The target is the bacterial ribonuclease VapC.

Target sequence: MIAIDTNVLLRYLLRDDEGQAERARRVIEGGERVLITDVVLAETVWTLAGRRYRATRADLIDLIHNLLQDANLRFEDDEVVWSALQAYRRTEADFADALIACKAEKLAAAGDELSTVYTFDDVALQLPGTAKP

Starting nanobody, numbered sequentially like the target: EVQLVESGGGLVQPGGSLRLSCTTSTSIFFIHNVGWYRQAPGKQRELVASIDNYGRINYADSMKGRFTISRDNARNTVFLEMNNLTTEDTAVYYCNADYDLTPNSAGSYWGQGTQVTVSS

Predicted starting complex, target first:
């Protein structure tokens, strides 16, 4: 199993530099399973949504869904990413905020009593289990 | 879903010029090829020019030297500049985009077209 960073994933998705896109494709499609960590996934989504690339929310929902369906891609916890995607669909929160909330909920369920994710962001308060300090 | 809106068509005299615009509803960074096509009454739709995400351009042989395709990524827009127009350039001009950021939305998308009429 190999892992990739955000730039490798971006070159693969965007194909905006022919040489780097082809090298990224060879690594990702080279037959080994490919790990996408939560940091890489969140940064990828954030970067595509930003001022330069201006991905729509619909583009990003479809992208994350397709990444989860790819049998060659691995995530830290597929269930956490899936739950974050559903929260992202149902709210106006950023994907990173949804991922934070879902990951915190999963870790609390593993033997702790974490009941609340605190945020100052009014939009993030649409996510389950969030509150203002 | 990708939507394309063409504009800039109209009536022009022979020898005149027009600039067509194609604006995409999604980020143009997810569109790896954009083409301009045209269809005259009773004829088949034909390629005029295309540009990929690397800036590589393809012109139909009959269009070389008269037409210029360009891409403005900041505006999500592709342009077709048409010079030395003749009555044979009268057609509906269509924008076409290849989008494949996601398999579910991957495909070739067409605008509604803009009429160009070259007449005395």
């Amino acid at each position: 199993m190999i892992a990739i960073d955000t730039n490798v994933l971006l070159r693969y998705l965007l194909r905006d530099d022919e040489g780097q896109a082809e090298r990224a494709r060879r690594v990702i499609e080279g037959g080994e399973r490919v790990l996408i960590t939560d940091v890489v996934l969140a940064e990828t989504v954030w970067t595509l949504a930003g001022r330069r690339y201006r991905a729509t929310r619909a583009d990003l929902i479809d992208l994350i869904h397709n990444l989860l369906q790819d049998a060659n891609l691995r995530f830290e916890d597929d269930e956490v990413v899936w739950s974050a995607l559903q929260a992202y669909r149902r709210t106006e929160a950023d994907f990173a905020d949804a991922l934070i909330a879902c990951k915190a909920e999963k870790l609390a369920a593993a033997g702790d009593e974490l009941s609340t994710v605190y945020t100052f962001d009014d939009v993030a308060l649409q996510l389950p289990g969030t509150a203002k300090p | 879903e990708v939507q394309l809106v063409e504009s800039g068509g109209g009536l022009v005299q022979p020898g005149g010029s027009l600039r067509l615009s194609c604006t995409t509803s999604t980020s143009i960074f997810f569109i790896h090829n954009v083409g301009w096509y045209r269809q005259a009454p009773g004829k088949q739709r034909e390629l005029v020019a295309s540009i990929d995400n690397y800036g590589r351009i393809n012109y139909a042989d009959s269009m070389k030297g008269r037409f210029t395709i360009s891409r403005d990524n900041a505006r999500n827009t592709v342009f077709l500049e048409m010079n030395n127009l003749t009555t044979e350039d009268t057609a509906v001009y269509y924008c076409n985009a290849d989008y494949d950021l996601t398999p579910n939305s991957a495909g070739s998308y067409w605008g509604q077209g803009t009429q160009v009429t070259v007449s005395s």

All structures and binding outcomes here come from prediction, and none has been measured.

The first design makes the edit D100E in CDR3, where the aspartate forms a salt bridge with the target's R15. The model's output is essentially unaltered binding, so the starting nanobody stays. Glutamate keeps the bridge, and the binder's L101 picks up packing against the target's D62. Either acid seems able to reach the arginine.

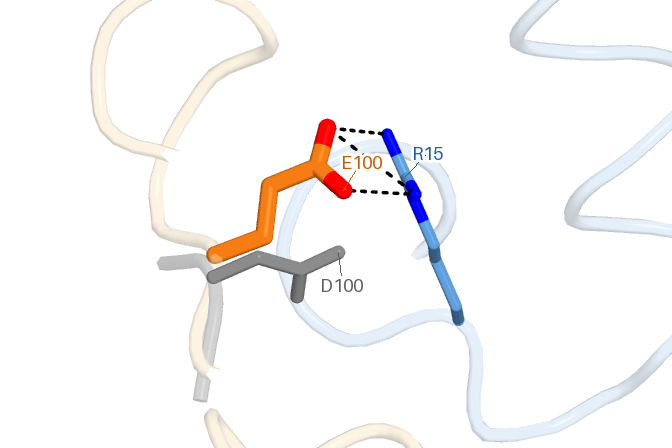
D100E beside the target's R15, with the old side chain gray, the new one orange and target residues blue. These views use one predicted model apiece and draw its polar contacts as dashes; the description keeps to bonds found in a majority of the models.

H32R replaces a CDR1 histidine that hydrogen-bonds to the target's R15. As I read the prediction, this is a large gain for binding, and it becomes the best design so far. The arginine hydrogen-bonds to the backbone of the target's L13 and L14 and lies against R15, while the binder's S27 gains contact with the target's R54. Reaching those backbone groups probably outweighs the cost of bringing like charges together.

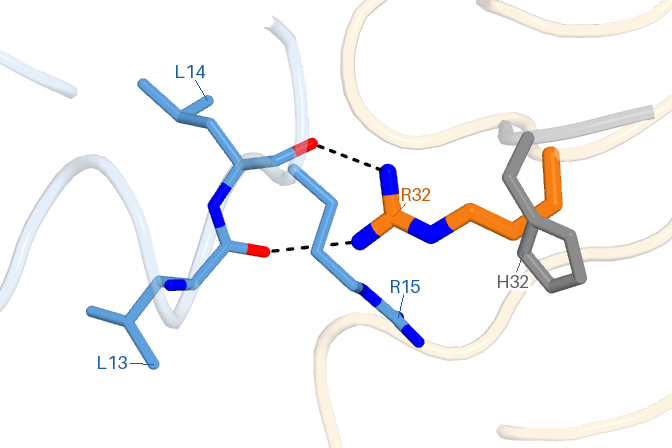
H32R with the target's L13, L14 and R15.

The next design pairs F29Y in CDR1 with N53S in CDR2. F29 rests on the target's R52 and Y53, and N53 hydrogen-bonds to the backbone of the target's R15. The substitutions reduce predicted affinity and are dropped. Y29 keeps only the Y53 contact, S53 hardly reaches R15, and the binder's S27 leaves the target's R54. Serine may be too short for the backbone bond, though either edit could be responsible.

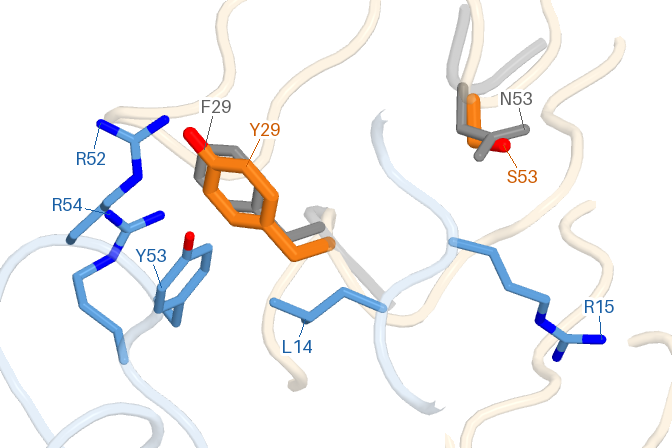
F29Y and N53S with the target's L14, R15, R52, Y53 and R54.

S27Y in CDR1 comes with T102A in CDR3. The serine hydrogen-bonds to the backbone of the target's Y53 and touches R54, while the threonine sits against the target's D62 and L63. The model suggests that the pair leaves affinity far lower than before, and neither edit is kept. It finds no reliable pose, so the new contacts are unknown. Tyrosine might crowd a site suited to serine, or alanine might cover too little of the target's helix.

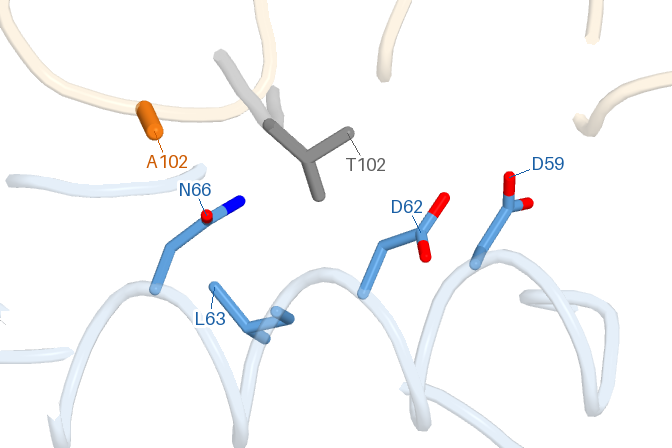
T102A, laid onto the earlier design's pose, with the target's D59, D62, L63 and N66.

F29S removes the ring that lies on the target's R52 and Y53, and R56I removes the CDR2 salt bridge to the target's E18. The model returns severely impaired binding, and H32R alone remains the best design so far. The complex cannot be placed with confidence. Giving up aromatic packing and a charge pair together is a plausible cause, but their shares cannot be separated.

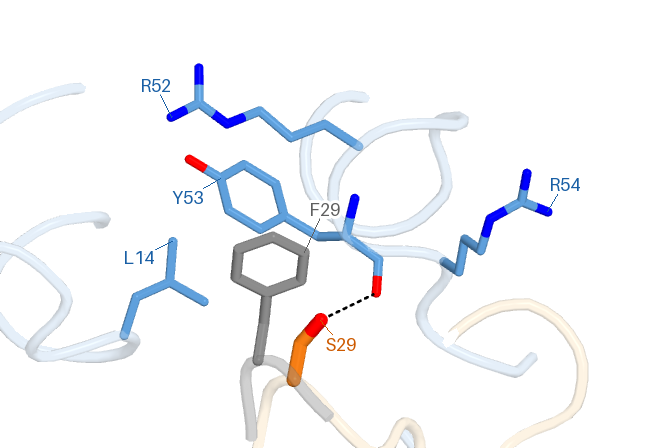
F29S with the target's L14, R52, Y53 and R54.

F29Y is next combined with L101P, changing the ring against the target's R52 and Y53 and a CDR3 leucine that touches the target's L13. I read the prediction as a gain for binding, and both edits are carried forward. Y29 lies on Y53, while P101 only grazes the target. CDR1 contacts shift too: F30 trades the target's L14 for L63, and S27 leaves the target's R54 and makes a backbone hydrogen bond to D59, whose bond with the binder's T26 relaxes to packing. Proline may help by shaping its loop, but neither edit is tested alone.

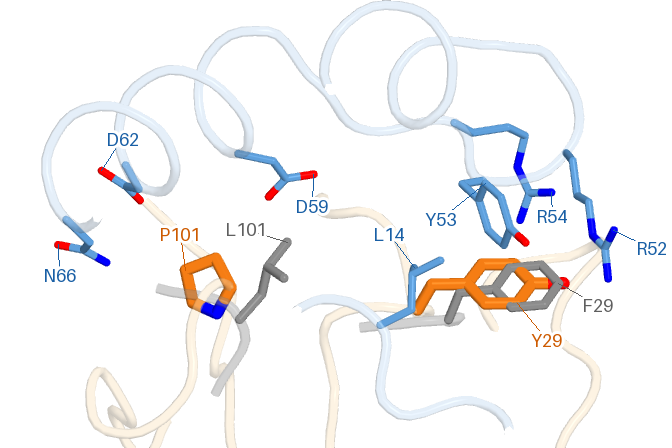
F29Y and L101P with the target's L14, R52, Y53, R54, D59, D62 and N66.

Y29Q and F30Y alter neighboring CDR1 rings. Y29 covers the target's Y53, and F30 nestles among the target's L48, A55, D59 and L63. These substitutions sharply reduce predicted affinity and are set aside. With no dependable pose, the explanation is tentative: glutamine gives up ring packing, and tyrosine may push a hydroxyl into a largely nonpolar pocket.

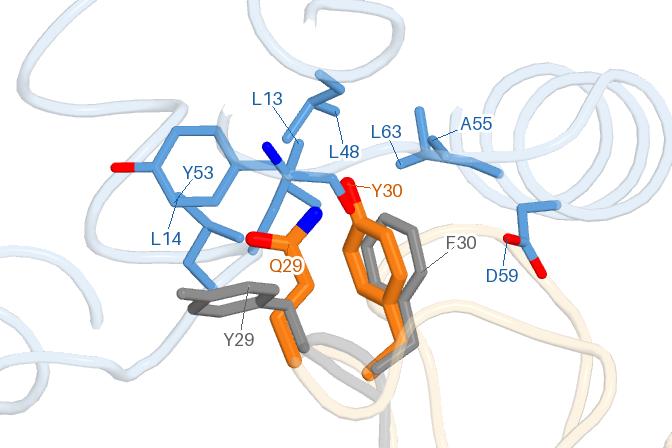
Y29Q and F30Y, laid onto the earlier design's pose, with the target's L13, L14, L48, Y53, A55, D59 and L63.

In CDR3, P103I and N104D replace a proline now resting on the target's Y12 and R15 and an asparagine that skims the target's E29. According to the model, affinity ends up far lower than before, so both edits are discarded. Again no trustworthy pose emerges. Losing the proline could loosen the loop, and the aspartate could be repelled by E29.

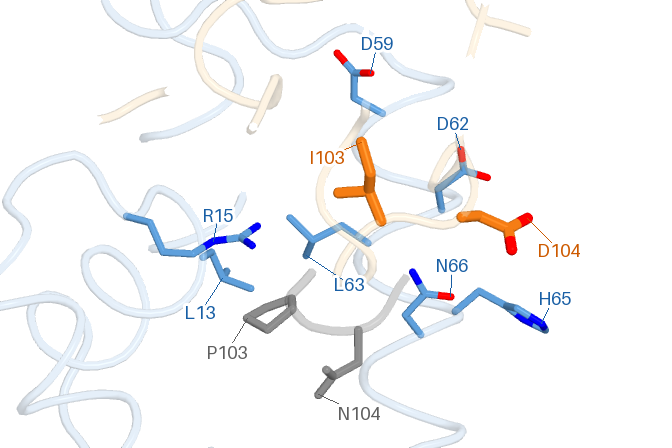
P103I and N104D, laid onto the earlier design's pose, with the target's L13, R15, D59, D62, L63, H65 and N66.

N53S and D100E together change residues that both engage the target's R15. N53 bonds to its backbone, while D100 provides a salt bridge and a hydrogen bond from its own backbone. The computed result is roughly unaltered binding, and the best design so far stands. S53 loses its bond, E100 keeps the bridge with packing in place of the backbone bond, and the binder's P101 settles against the target's D62. The edits may each be neutral, or they may cancel.

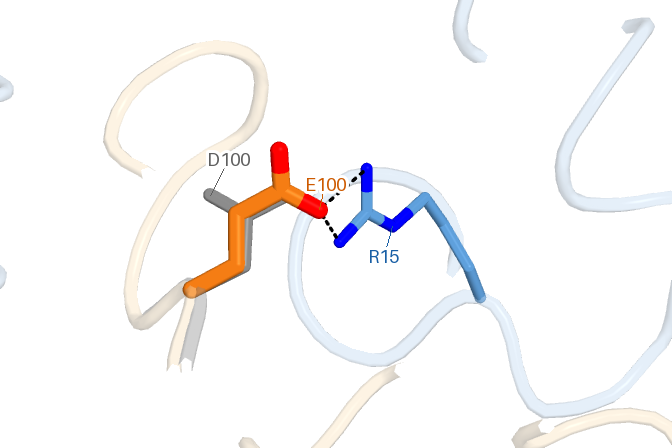
D100E with the target's R15.

N53S is then made alone, at the asparagine bonded to the backbone of the target's R15. To my eye the prediction is a loss for binding, and N53 stays. Serine again scarcely touches R15, with no other contact changes, so the missing hydrogen bond is the likely cause. This also suggests that D100E offsets a real cost in the previous design.

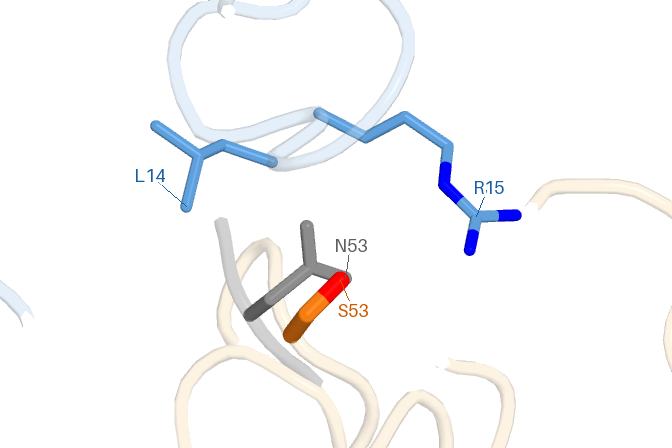
N53S with the target's L14 and R15.

V34A changes a CDR1 residue with no steady target contact, and D100E accompanies it at the salt bridge and backbone bond to the target's R15. The substitutions enhance predicted affinity, giving a new best design so far. A34 makes no steady contact either, and E100 retains the bridge without the backbone bond. The binder's P101 gains the target's D62, while its T26 and P103 lose the target's D59 and R15, respectively. These contacts do not explain the gain, and since D100E alone is neutral in the starting nanobody, the credit remains uncertain.

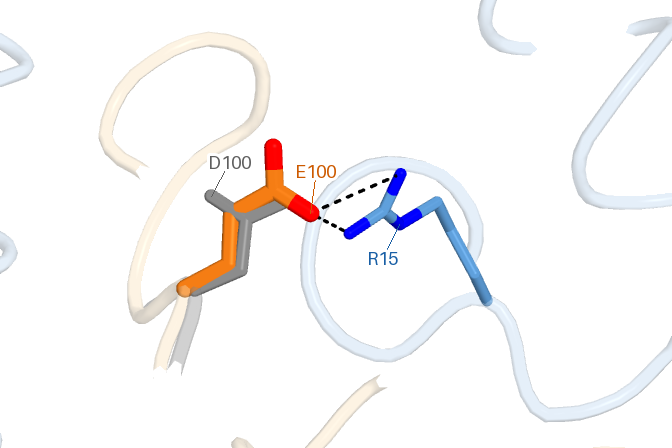
D100E and the target's R15.

Y99T and E100N edit CDR3 where the tyrosine hydrogen-bonds to the target's D59 and D62 and the glutamate pairs with the target's R15. The model puts affinity far lower than before, and the edits are not kept. T99 has no steady contact, while N100 lies against R15 and bonds to the backbone of the target's L14. The binder's R32 loses its bonds to the target's L13 and L14 backbone, and F30 shifts from the target's L63 to L14. The new contacts, including a restored bond from the binder's T26 to D59, apparently cannot replace this polar network.

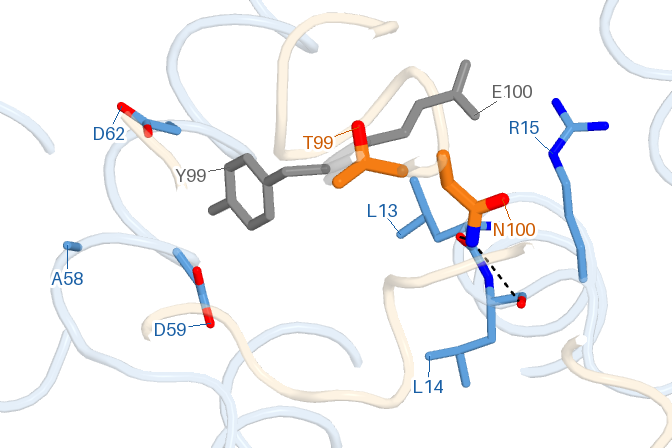
Y99T and E100N with the target's L13, L14, R15, A58, D59 and D62.

Y29F and F30L change the ring on the target's Y53 and the ring among the target's L48, A55, D59 and L63. The model's verdict is heavily impaired binding, so both are dropped. F29 still lies on Y53, but L30 retains only D59, and the hydrogen bond to the target's N66 passes from the binder's T102 to S105. An underfilled pocket at position 30 is the likelier explanation, although F30L is not isolated.

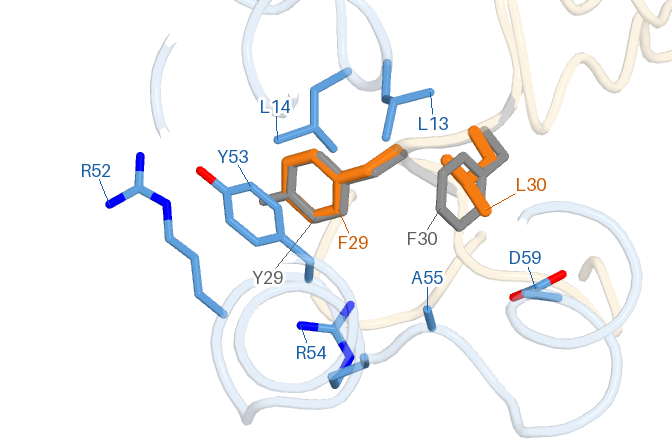
Y29F and F30L with the target's L13, L14, R52, Y53, R54, A55 and D59.

Y54L and R56H both lie in CDR2. Y54 bonds to the backbone of the target's R15 and packs against R15 and E18, while R56 forms a salt bridge with E18. I take the prediction as a non-event for binding, and the best design so far is unchanged. L54 rests on the target's D16 and E18, and H56 only brushes E18. The binder's N53 gains a bond to the target's L14 backbone and its P103 regains the target's R15, which may compensate.

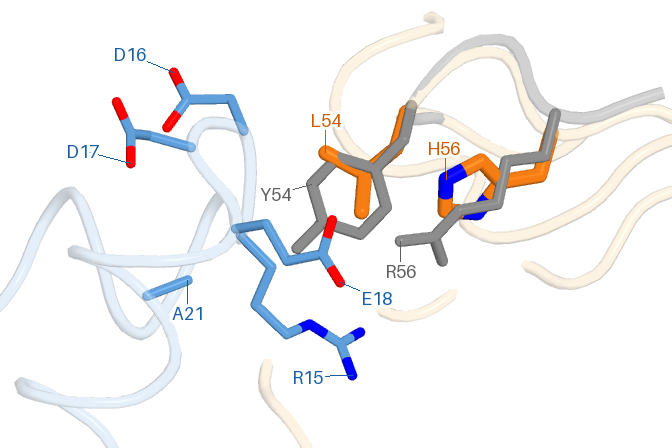
Y54L and R56H with the target's R15, D16, D17, E18 and A21.

Y29F and R32M replace the tyrosine on the target's Y53 and the arginine that lies along the target's R15 and bonds to the L13 and L14 backbone. The substitutions greatly reduce predicted affinity and are not adopted. F29 keeps Y53 and M32 keeps R15, but methionine's side chain cannot donate those hydrogen bonds. The binder's framework residues N73 and N76 also lose their bonds to the target's R54, as does its T102 to the target's N66. Losing the arginine fits the earlier H32R result, though Y29F may contribute.

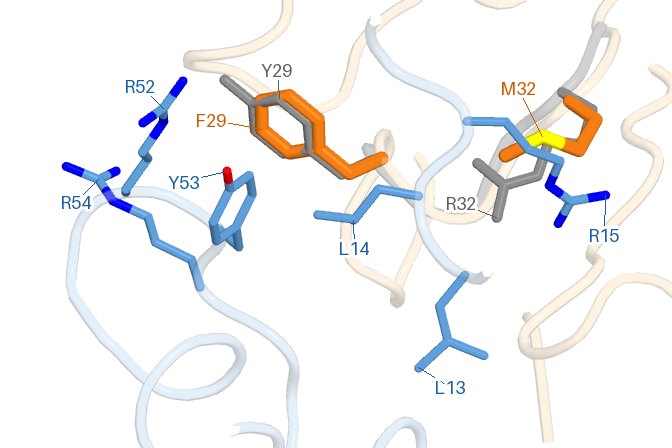
Y29F and R32M with the target's L13, L14, R15, R52, Y53 and R54.

The best design overall carries F29Y, H32R, V34A, D100E and L101P. It is predicted to bind far better than the starting nanobody, with a confidently modelled interface.

Final sequence: EVQLVESGGGLVQPGGSLRLSCTTSTSIYFIRNAGWYRQAPGKQRELVASIDNYGRINYADSMKGRFTISRDNARNTVFLEMNNLTTEDTAVYYCNADYEPTPNSAGSYWGQGTQVTVSS

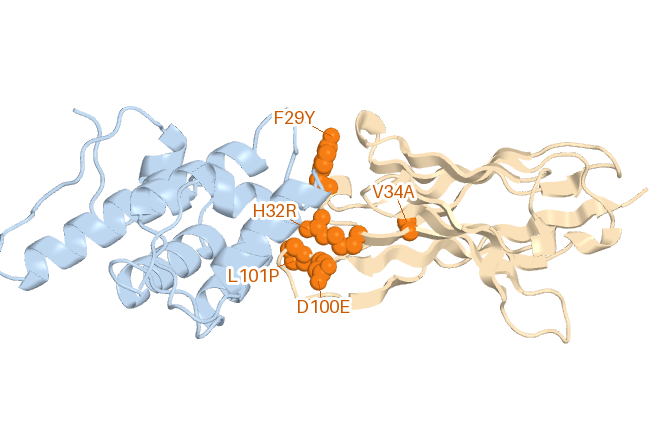
The whole final complex, with the target pale blue, the binder pale orange and side chains that differ from the start as orange spheres.

The predictions favor a binder that engages the target's L13 to R15 stretch through both backbone and side chain. The clearest evidence supports arginine at binder position 32 and asparagine at 53, both bonding to that backbone. An acid at 100 pairs with the target's R15.

They also favor an aromatic ring at binder position 29 against the target's Y53, phenylalanine at 30 in the pocket lined by the target's L48, A55 and L63, and tyrosine at 99 bonding to the target's D59 and D62. The binder's S27, T102 and P103 are worth keeping, as are P101 and A34, though all of this rests on paired edits. Binder positions 54 and 56 look more tolerant.

The changes to avoid are those that shorten the hydrogen-bonding side chains at binder positions 32, 53 and 99, neutralize the acid at 100, or remove the rings at 29 and 30. A like charge near the target's R15 appears acceptable when the same side chain also reaches the backbone.